A minibinder against CLUMA_CG017681 from Clunio marinus

The surface covered by the binder was largely hydrophobic and came from two stretches of the target chain. One was a strand with its flanking loops, rich in valine, isoleucine and proline. The other was a mostly looped segment running from a pair of threonines to a leucine, with an arginine from a separate loop nearby. The target was CLUMA_CG017681, isoform A, from Clunio marinus, and the sequence used may represent one domain of it.

Target sequence: MMKLIVALTLLLAVTNVSGNFWRDCGDGTPAPNWVTSPFCDAVRCTVTRGGTLLGQAQHTSPRSYSQLIIRFTAFVLGIPVVIPNTPGNENACTQLADGVTCPTPANTPIVWNINLPIPTTVPALNNAPVRIELSEGGTSVVCAMVTAIIL

Starting binder, 84 residues: DIYKYPERELLKAIATANPDDAEYLRFVLQFVENFMKHDKRSEEEAKHAEDPEKAQREIEEMQRLFMETFEEAVEEFERRKAAQ

Here is the predicted structure of the unmutated complex.
């Protein structure tokens, strides 16, 4: 009995340690090379409504982008719901590091300086998957899925 | 009654709401509309399921979870309005 309980506990601990707060979107859209944020631990990101998510992500694309629009989709009971953009901060072309602008250079690592105000006009979300994507002309060109708590 | 006719009552409430309240209610309306599509698809798929009784139980559980989630969102909205 005691050996079985210890073995089960160790299995749960191992699976928890190997998690990451972000992953690719699973639909063939390219993921970032890496993502960092002080609001995220190894499992999830925690933010408050009316606050700001800060972080960085890097992406390398085989082509230039003339437009990069940020979109967020939450999955509530597996049901997609688009989270409204905060006005004035949906244009990722103005958030690129090192003076990079659109059109972006091809085949070059580009860092996005994430500074995303969290809308006050949505319900709280408890441990929900959130699809974060950059799009050009309505087509997703970079996508990450994060696990989020929005307070 | 918003709990009996969610889509209709949300549309009526949005029509007279201030911009922030309307944005909140539009988020809830998206959830309702997308759930209705999901539920209709599930009901159609259940007609051809290998185990129709299990499929029906899963549909009913999802409907219950939806109503609980919807009620929580409406209660939060009412709390925000009361604080205005």
């Amino acid at each position: 009995m005691m050996k079985l309980i210890v073995a089960l506990t160790l299995l749960l601990a191992v699976t928890n340690v190997s998690g990451n707060f972000w992953r690719d979107c699973g639909d063939g859209t390219p993921a970032p090379n890496w993502v960092t944020s002080p609001f995220c631990d190894a499992v999830r990101c925690t933010v408050t409504r009316g606050g700001t998510l800060l972080g960085q992500a890097q992406h390398t694309s085989p082509r230039s982008y003339s437009q990069l629009i940020i979109r967020f989709t939450a999955f509530v009971l597996g049901i997609p719901v688009v989270i409204p953009n905060t006005p004035g901060n949906e244009n990722a072309c103005t958030q690129l590091a090192d003076g990079v602008t659109c059109p972006t250079p091809a085949n070059t690592p580009i860092v996005w300086n994430i500074n995303l105000p969290i809308p006050t006009t949505v319900p709280a979300l408890n441990n929900a998957p959130v699809r974060i994507e950059l799009s050009e002309g309505g087509t997703s060109v970079v996508c990450a899925m994060v696990t989020a708590i929005i307070l | 009654d918003i709990y009996k006719y969610p889509e209709r009552e949300l549309l009526k409430a949005i029509a007279t709401a201030n911009p922030d309240d309307a944005e909140y209610l539009r988020f809830v309306l998206q959830f309702v509309e997308n759930f209705m599509k999901h539920d209709k698809r599930s009901e159609e798929e259940a007609k051809h399921a290998e185990d129709p009784e299990k499929a029906q139980r899963e549909i009913e559980e999802m409907q219950r979870l939806f109503m609980e989630t919807f009620e929580e969102a409406v209660e939060e909205f009412e709390r925000r309005k009361a604080a205005q």

The binder met this surface with its second and third helices. Helix 2 lay against the target's Val76 to Pro84 stretch and Thr121 to Pro123, while helix 3 reached the target's Arg49, Leu77, Ile79 and parts of the Thr120 to Ala124 loop. All structures and binding effects here were computed from predictions of the interface, and none was measured. Each variant carried a single change to the template, meaning the best design up to that point.

1. Phe27 to Glu changed a helix 2 residue that had rested on the target's Val81, Ile83, Val122 and Pro123, bridging both stretches of the site. The variant was predicted to bind far worse, and the template was kept. No reliable bound arrangement emerged, so there were no new contacts to read. A carboxylate among these nonpolar side chains would give up its water without finding a partner, which probably added to the cost of losing the ring.

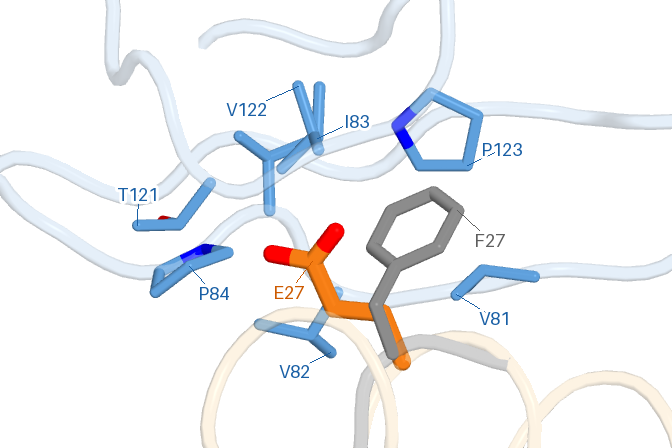
Phe27 to Glu, laid onto the template's pose near target Val81, Ile83, Val122 and Pro123, with the old side chain gray, the new one orange and the target's residues blue. Throughout, dashed lines are the polar contacts of just the one model drawn; the text counts only contacts that most of the models share.

2. Phe31 to Leu came one turn along helix 2, where the ring had lain against the target's Val76, Ile79 and Val81. This variant came out far behind in the prediction. Leucine still reached the same residues, so the identity of its neighbors did not explain the loss. Possibly the smaller side chain filled the space between them less completely than a broad, flat ring.

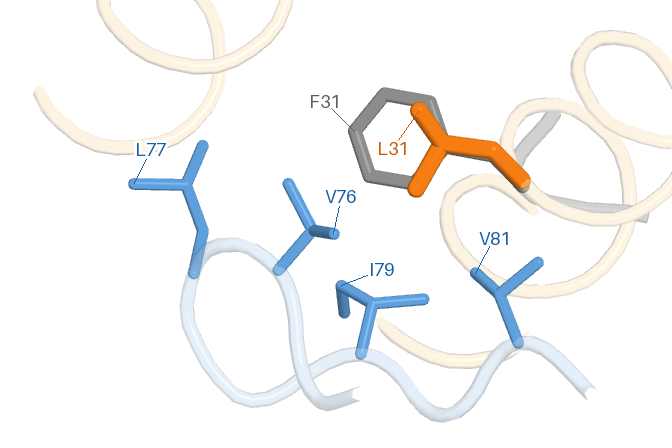
Phe31 to Leu, with target Val76, Leu77, Ile79 and Val81.

3. Asn34 to Trp replaced a small helix 2 amide that had formed a hydrogen bond to the backbone of the target's Pro80. The modelled interaction got much weaker, and the binder could not be placed with confidence. An exposed backbone group needs a partner at the right distance and angle. Tryptophan probably could not reproduce that geometry, and its bulk may also have crowded the strand.

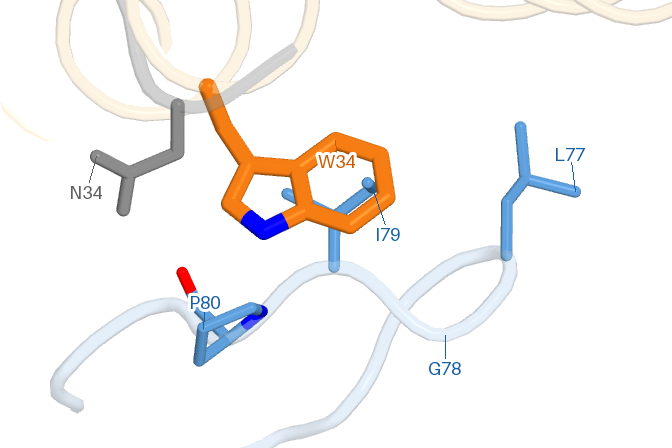
Asn34 to Trp, laid onto the template's pose beside target Leu77, Gly78, Ile79 and Pro80.

4. Gln30 to Trp altered another amide on helix 2. The glutamine had leaned on the target's Val81 and Val82 and made a hydrogen bond to the backbone of Val82. Predicted affinity decreased sharply, with no convincing model of the complex. Although valines might seem good company for an indole, the likely requirement here was a slender side chain with a polar tip that could reach the backbone.

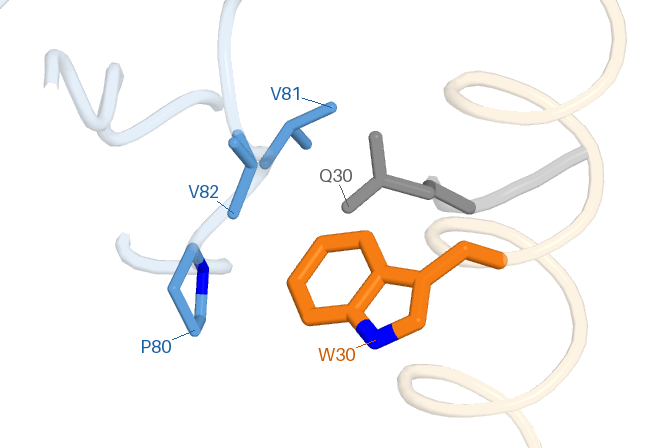
Gln30 to Trp, laid onto the template's pose beside target Pro80, Val81 and Val82.

5. Arg80 to Lys fell near the end of helix 3, where the binder's arginine had donated a hydrogen bond to the backbone of the target's Thr120. The change was predicted to be tolerated, with no clear gain, so the template stayed. Lysine made the same bond. Both side chains are long, flexible, positively charged donors, which probably made them interchangeable at this edge of the site.

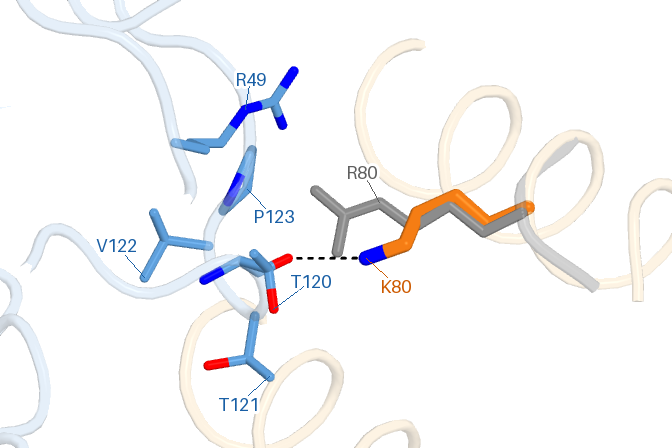
Arg80 to Lys, with target Arg49 and Thr120 to Pro123.

6. Phe35 to Ile concerned a helix 2 residue that had only grazed the target's Ile79. It was predicted to be severely damaging, and the binding mode became uncertain. So slight a contact could not readily account for this. The ring may have supported the binder's own helix packing or its neighbors at the interface, and isoleucine, smaller and branched close to the backbone, may have been unable to do the same.

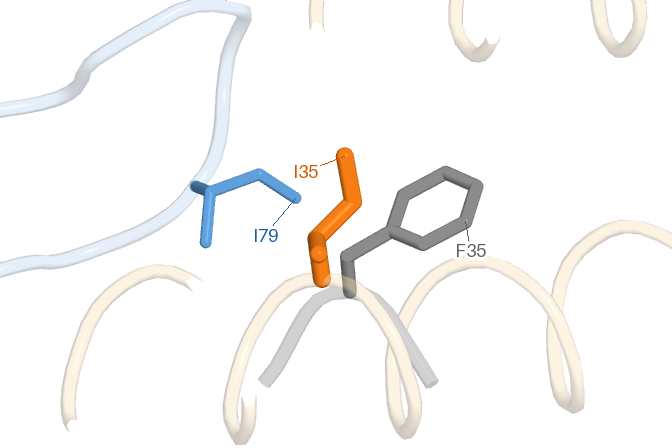
Phe35 to Ile, with target Ile79.

7. Leu65 to Ile exchanged one isomer for another on helix 3, where the leucine had sat against the target's Leu77. The variant fell far behind the template in the prediction and had no dependable pose. Size and hydrophobicity were essentially unchanged, which pointed to shape. Isoleucine branches at the beta carbon, so it places its bulk differently and is less comfortable in a helix than leucine.

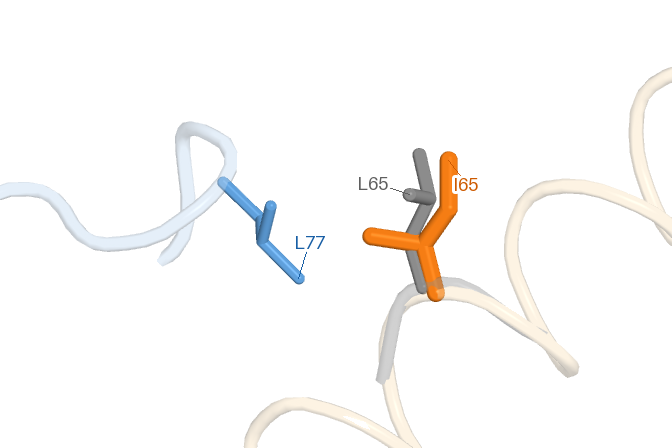
Leu65 to Ile, laid onto the template's pose next to target Leu77.

8. Glu76 to Arg reversed a charge on helix 3. The binder's glutamate had formed a salt bridge with the target's Arg49, touched Pro123 and made a hydrogen bond to the backbone of Ala124. Predicted binding was much worse, and no trustworthy complex was obtained. The new arginine would have brought positive charge close to the target's Arg49, and its longer side chain was probably a poor fit for the backbone contact.

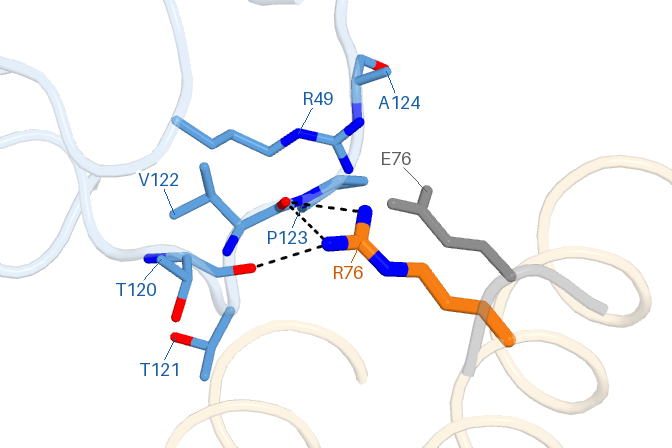
Glu76 to Arg, with target Arg49 and Thr120 to Ala124.

9. Phe27 to Ile put an aliphatic side chain in place of the ring that had spanned the target's Val81, Ile83, Val122 and Pro123. The modelled interaction weakened greatly, leaving the binder's position unresolved. Being nonpolar was evidently not enough here. The early branch of isoleucine may have strained the helix or kept the side chain from extending into the space between the target's two stretches.

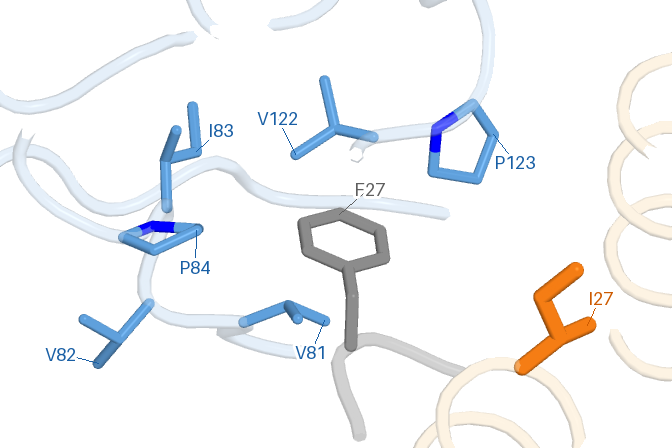
Phe27 to Ile, laid onto the template's pose among target Val81 to Pro84, Val122 and Pro123.

10. Tyr24 to Ile removed a helix 2 ring that had covered the target's Thr121, Val122 and Pro123. This was predicted to be highly damaging, and the model did not settle on a confident placement. Aromatic faces stack well against proline, and a short, branched side chain probably could not cover the loop in the same way. A lower preference for the helix may also have contributed.

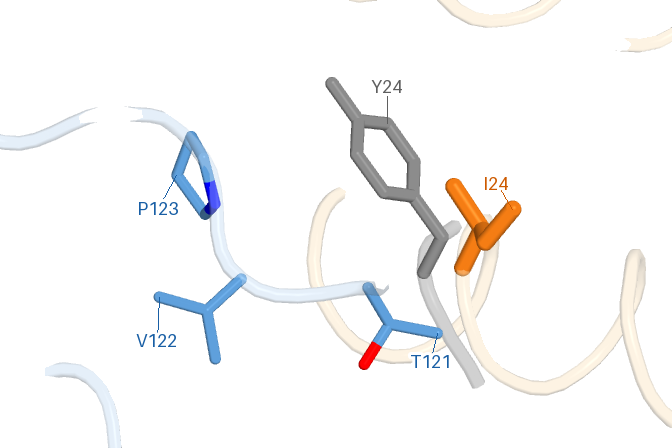
Tyr24 to Ile, with target Thr121, Val122 and Pro123.

11. Glu76 to Gln neutralized the binder residue that had paired with the target's Arg49 and contacted Pro123 and the Ala124 backbone. Predicted affinity increased greatly, and this variant became the template. The salt bridge was gone, but glutamine kept the backbone hydrogen bond and nestled against both Pro123 and Ala124. Elsewhere, the binder's Phe27 gained a contact with the target's Val82. A neutral amide costs less to remove from water than a carboxylate and can donate as well as accept hydrogen bonds, which may have been worth more than the ion pair.

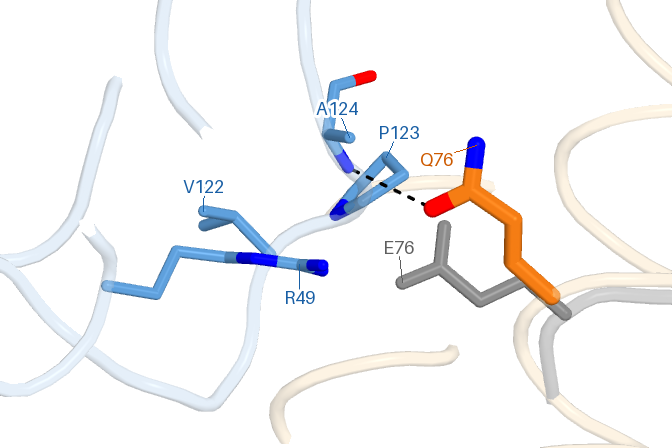
Glu76 to Gln, with target Arg49, Val122, Pro123 and Ala124.

12. Arg80 to Phe was made in the new template, where the binder's arginine only brushed the target's Thr120 and Thr121. The variant came out about level in the prediction and was not carried forward. The ring settled on Thr121, while the binder's Phe27 lost its contact with the target's Val82. Together with the lysine variant, this suggested that position 80 of the binder contributed little and could accept quite different chemistry.

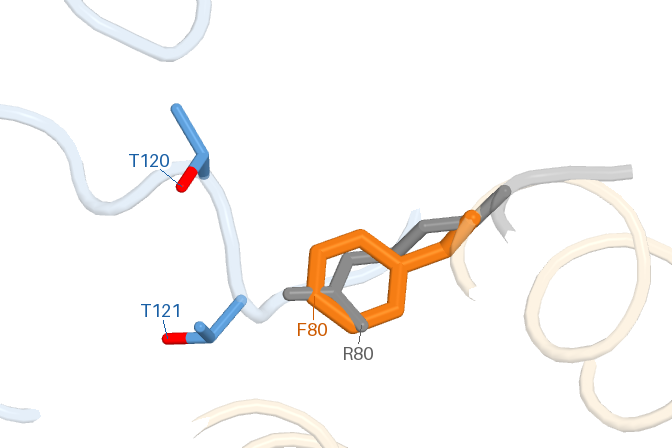
Arg80 to Phe, with target Thr120 and Thr121.

13. Ala73 to Trp enlarged a helix 3 residue that had made no consistent contact with the target. The variant was predicted to bind better and took over as the template, retaining Gln76. The indole reached the target's Val76, Pro123 and Leu125. It probably helped by covering nonpolar surface that alanine was too short to reach. Unlike the tryptophans at binder positions 30 and 34, it displaced no hydrogen bond to the target.

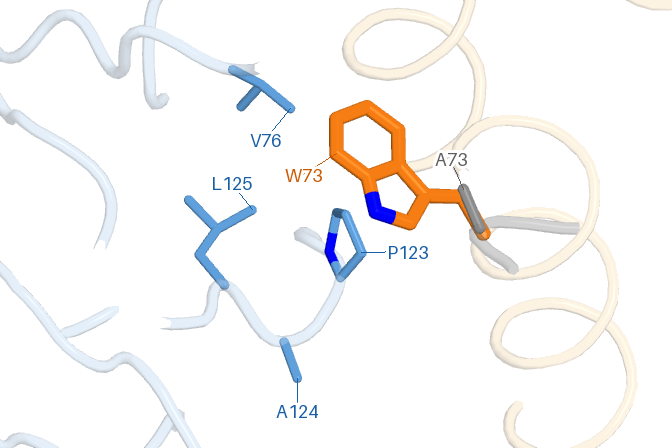
Ala73 to Trp, with target Val76, Pro123, Ala124 and Leu125.

14. Gln30 to Asn shortened by one methylene the helix 2 side chain that lay along the target's Val81 and Val82 and bonded to the Val82 backbone. The modelled interaction became far weaker, with no well-defined pose, so the template stood. The amide was still present but probably fell short of its partner. With tryptophan also predicted to be damaging here, the position appeared to need both the reach and the polar end of glutamine.

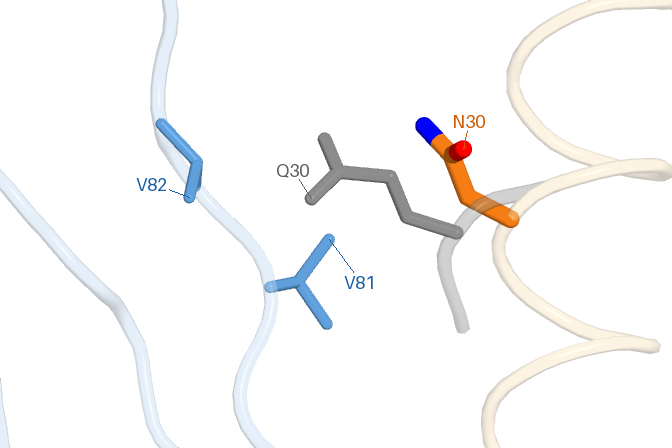
Gln30 to Asn, laid onto the template's pose beside target Val81 and Val82.

15. Phe27 to Leu replaced the helix 2 ring that by then touched the target's Val81, Val82, Ile83, Val122 and Pro123. Predicted affinity was essentially unchanged, and the template kept its phenylalanine. Leucine held on to Val81, Val122 and Pro123 but no longer reached Val82 or Ile83. Aromaticity therefore seemed dispensable. Leucine, like phenylalanine, branches at the gamma carbon, which may explain why it fared better than isoleucine. That comparison was imperfect, however, because isoleucine had been tried before Trp73 and Gln76 were present.

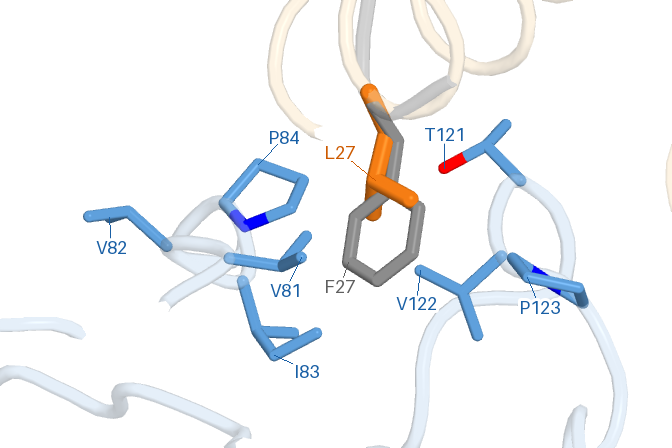
Phe27 to Leu, with target Val81 to Pro84 and Thr121 to Pro123.

16. Leu65 to Arg introduced a charge where helix 3 had rested on the target's Leu77. The variant was predicted to bind much worse, and no credible docking was found. A leucine side chain offers nothing to compensate a guanidinium group taken out of water. Since isoleucine had also come out far behind, this contact probably depended on shape as well as on nonpolar character.

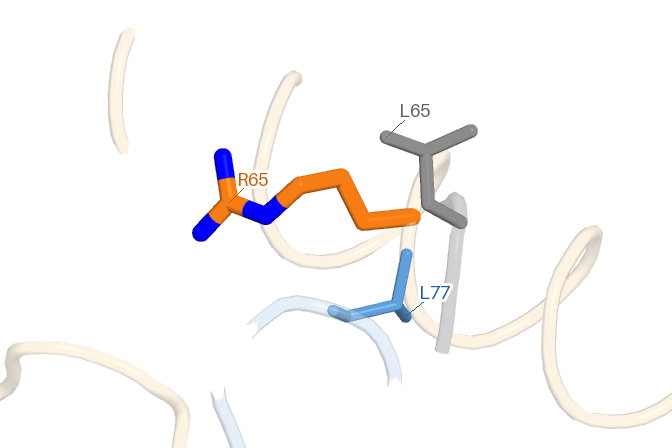
Leu65 to Arg, laid onto the template's pose next to target Leu77.

The best design overall was variant 13, which combined Glu76 to Gln with Ala73 to Trp. It came out far ahead of the starting binder in the prediction, and its interface was modelled with confidence. In this structure the binder's Gln76 also formed a hydrogen bond with the target's Arg49, and its Arg80 was bonded to the target's Thr120 backbone.

Final binder: DIYKYPERELLKAIATANPDDAEYLRFVLQFVENFMKHDKRSEEEAKHAEDPEKAQREIEEMQRLFMETFEEWVEQFERRKAAQ

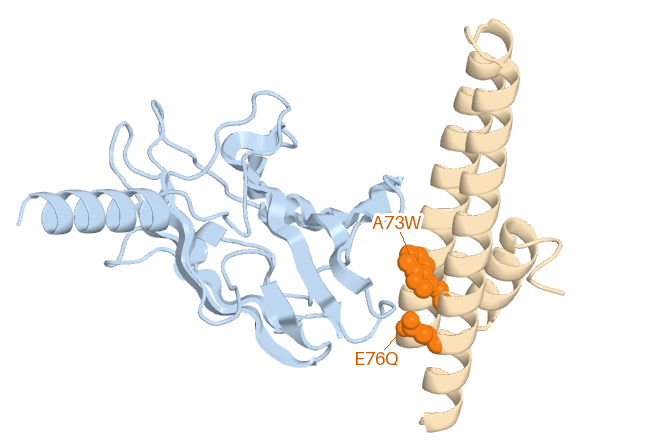
The whole final complex, with the target pale blue, the binder pale orange and the side chains that differ from the start, Trp73 and Gln76, as orange spheres.

For this target, the predictions favored closely fitted nonpolar side chains over the hydrophobic surface. On the binder, that meant Tyr24 over the target's Thr121 to Pro123, phenylalanine or leucine at position 27, Phe31 against the target's Val76, Ile79 and Val81, and Leu65 against its Leu77. Trp73 extended the coverage to the target's Leu125, and Phe35 appeared important despite little direct contact. The predictions also favored amides of the right length facing the target's backbone: Gln30 for Val82, Asn34 for Pro80 and Gln76 for Ala124. Binder position 80 was permissive, while Asp20, Glu23, His38 and Met62 made contacts but were never varied. The changes to avoid, by these predictions, were charges on the hydrophobic patch, arginine facing the target's Arg49, bulky rings in place of the backbone-binding amides, shorter side chains at binder positions 30 and 31, and isoleucine at positions 24, 27, 35 or 65.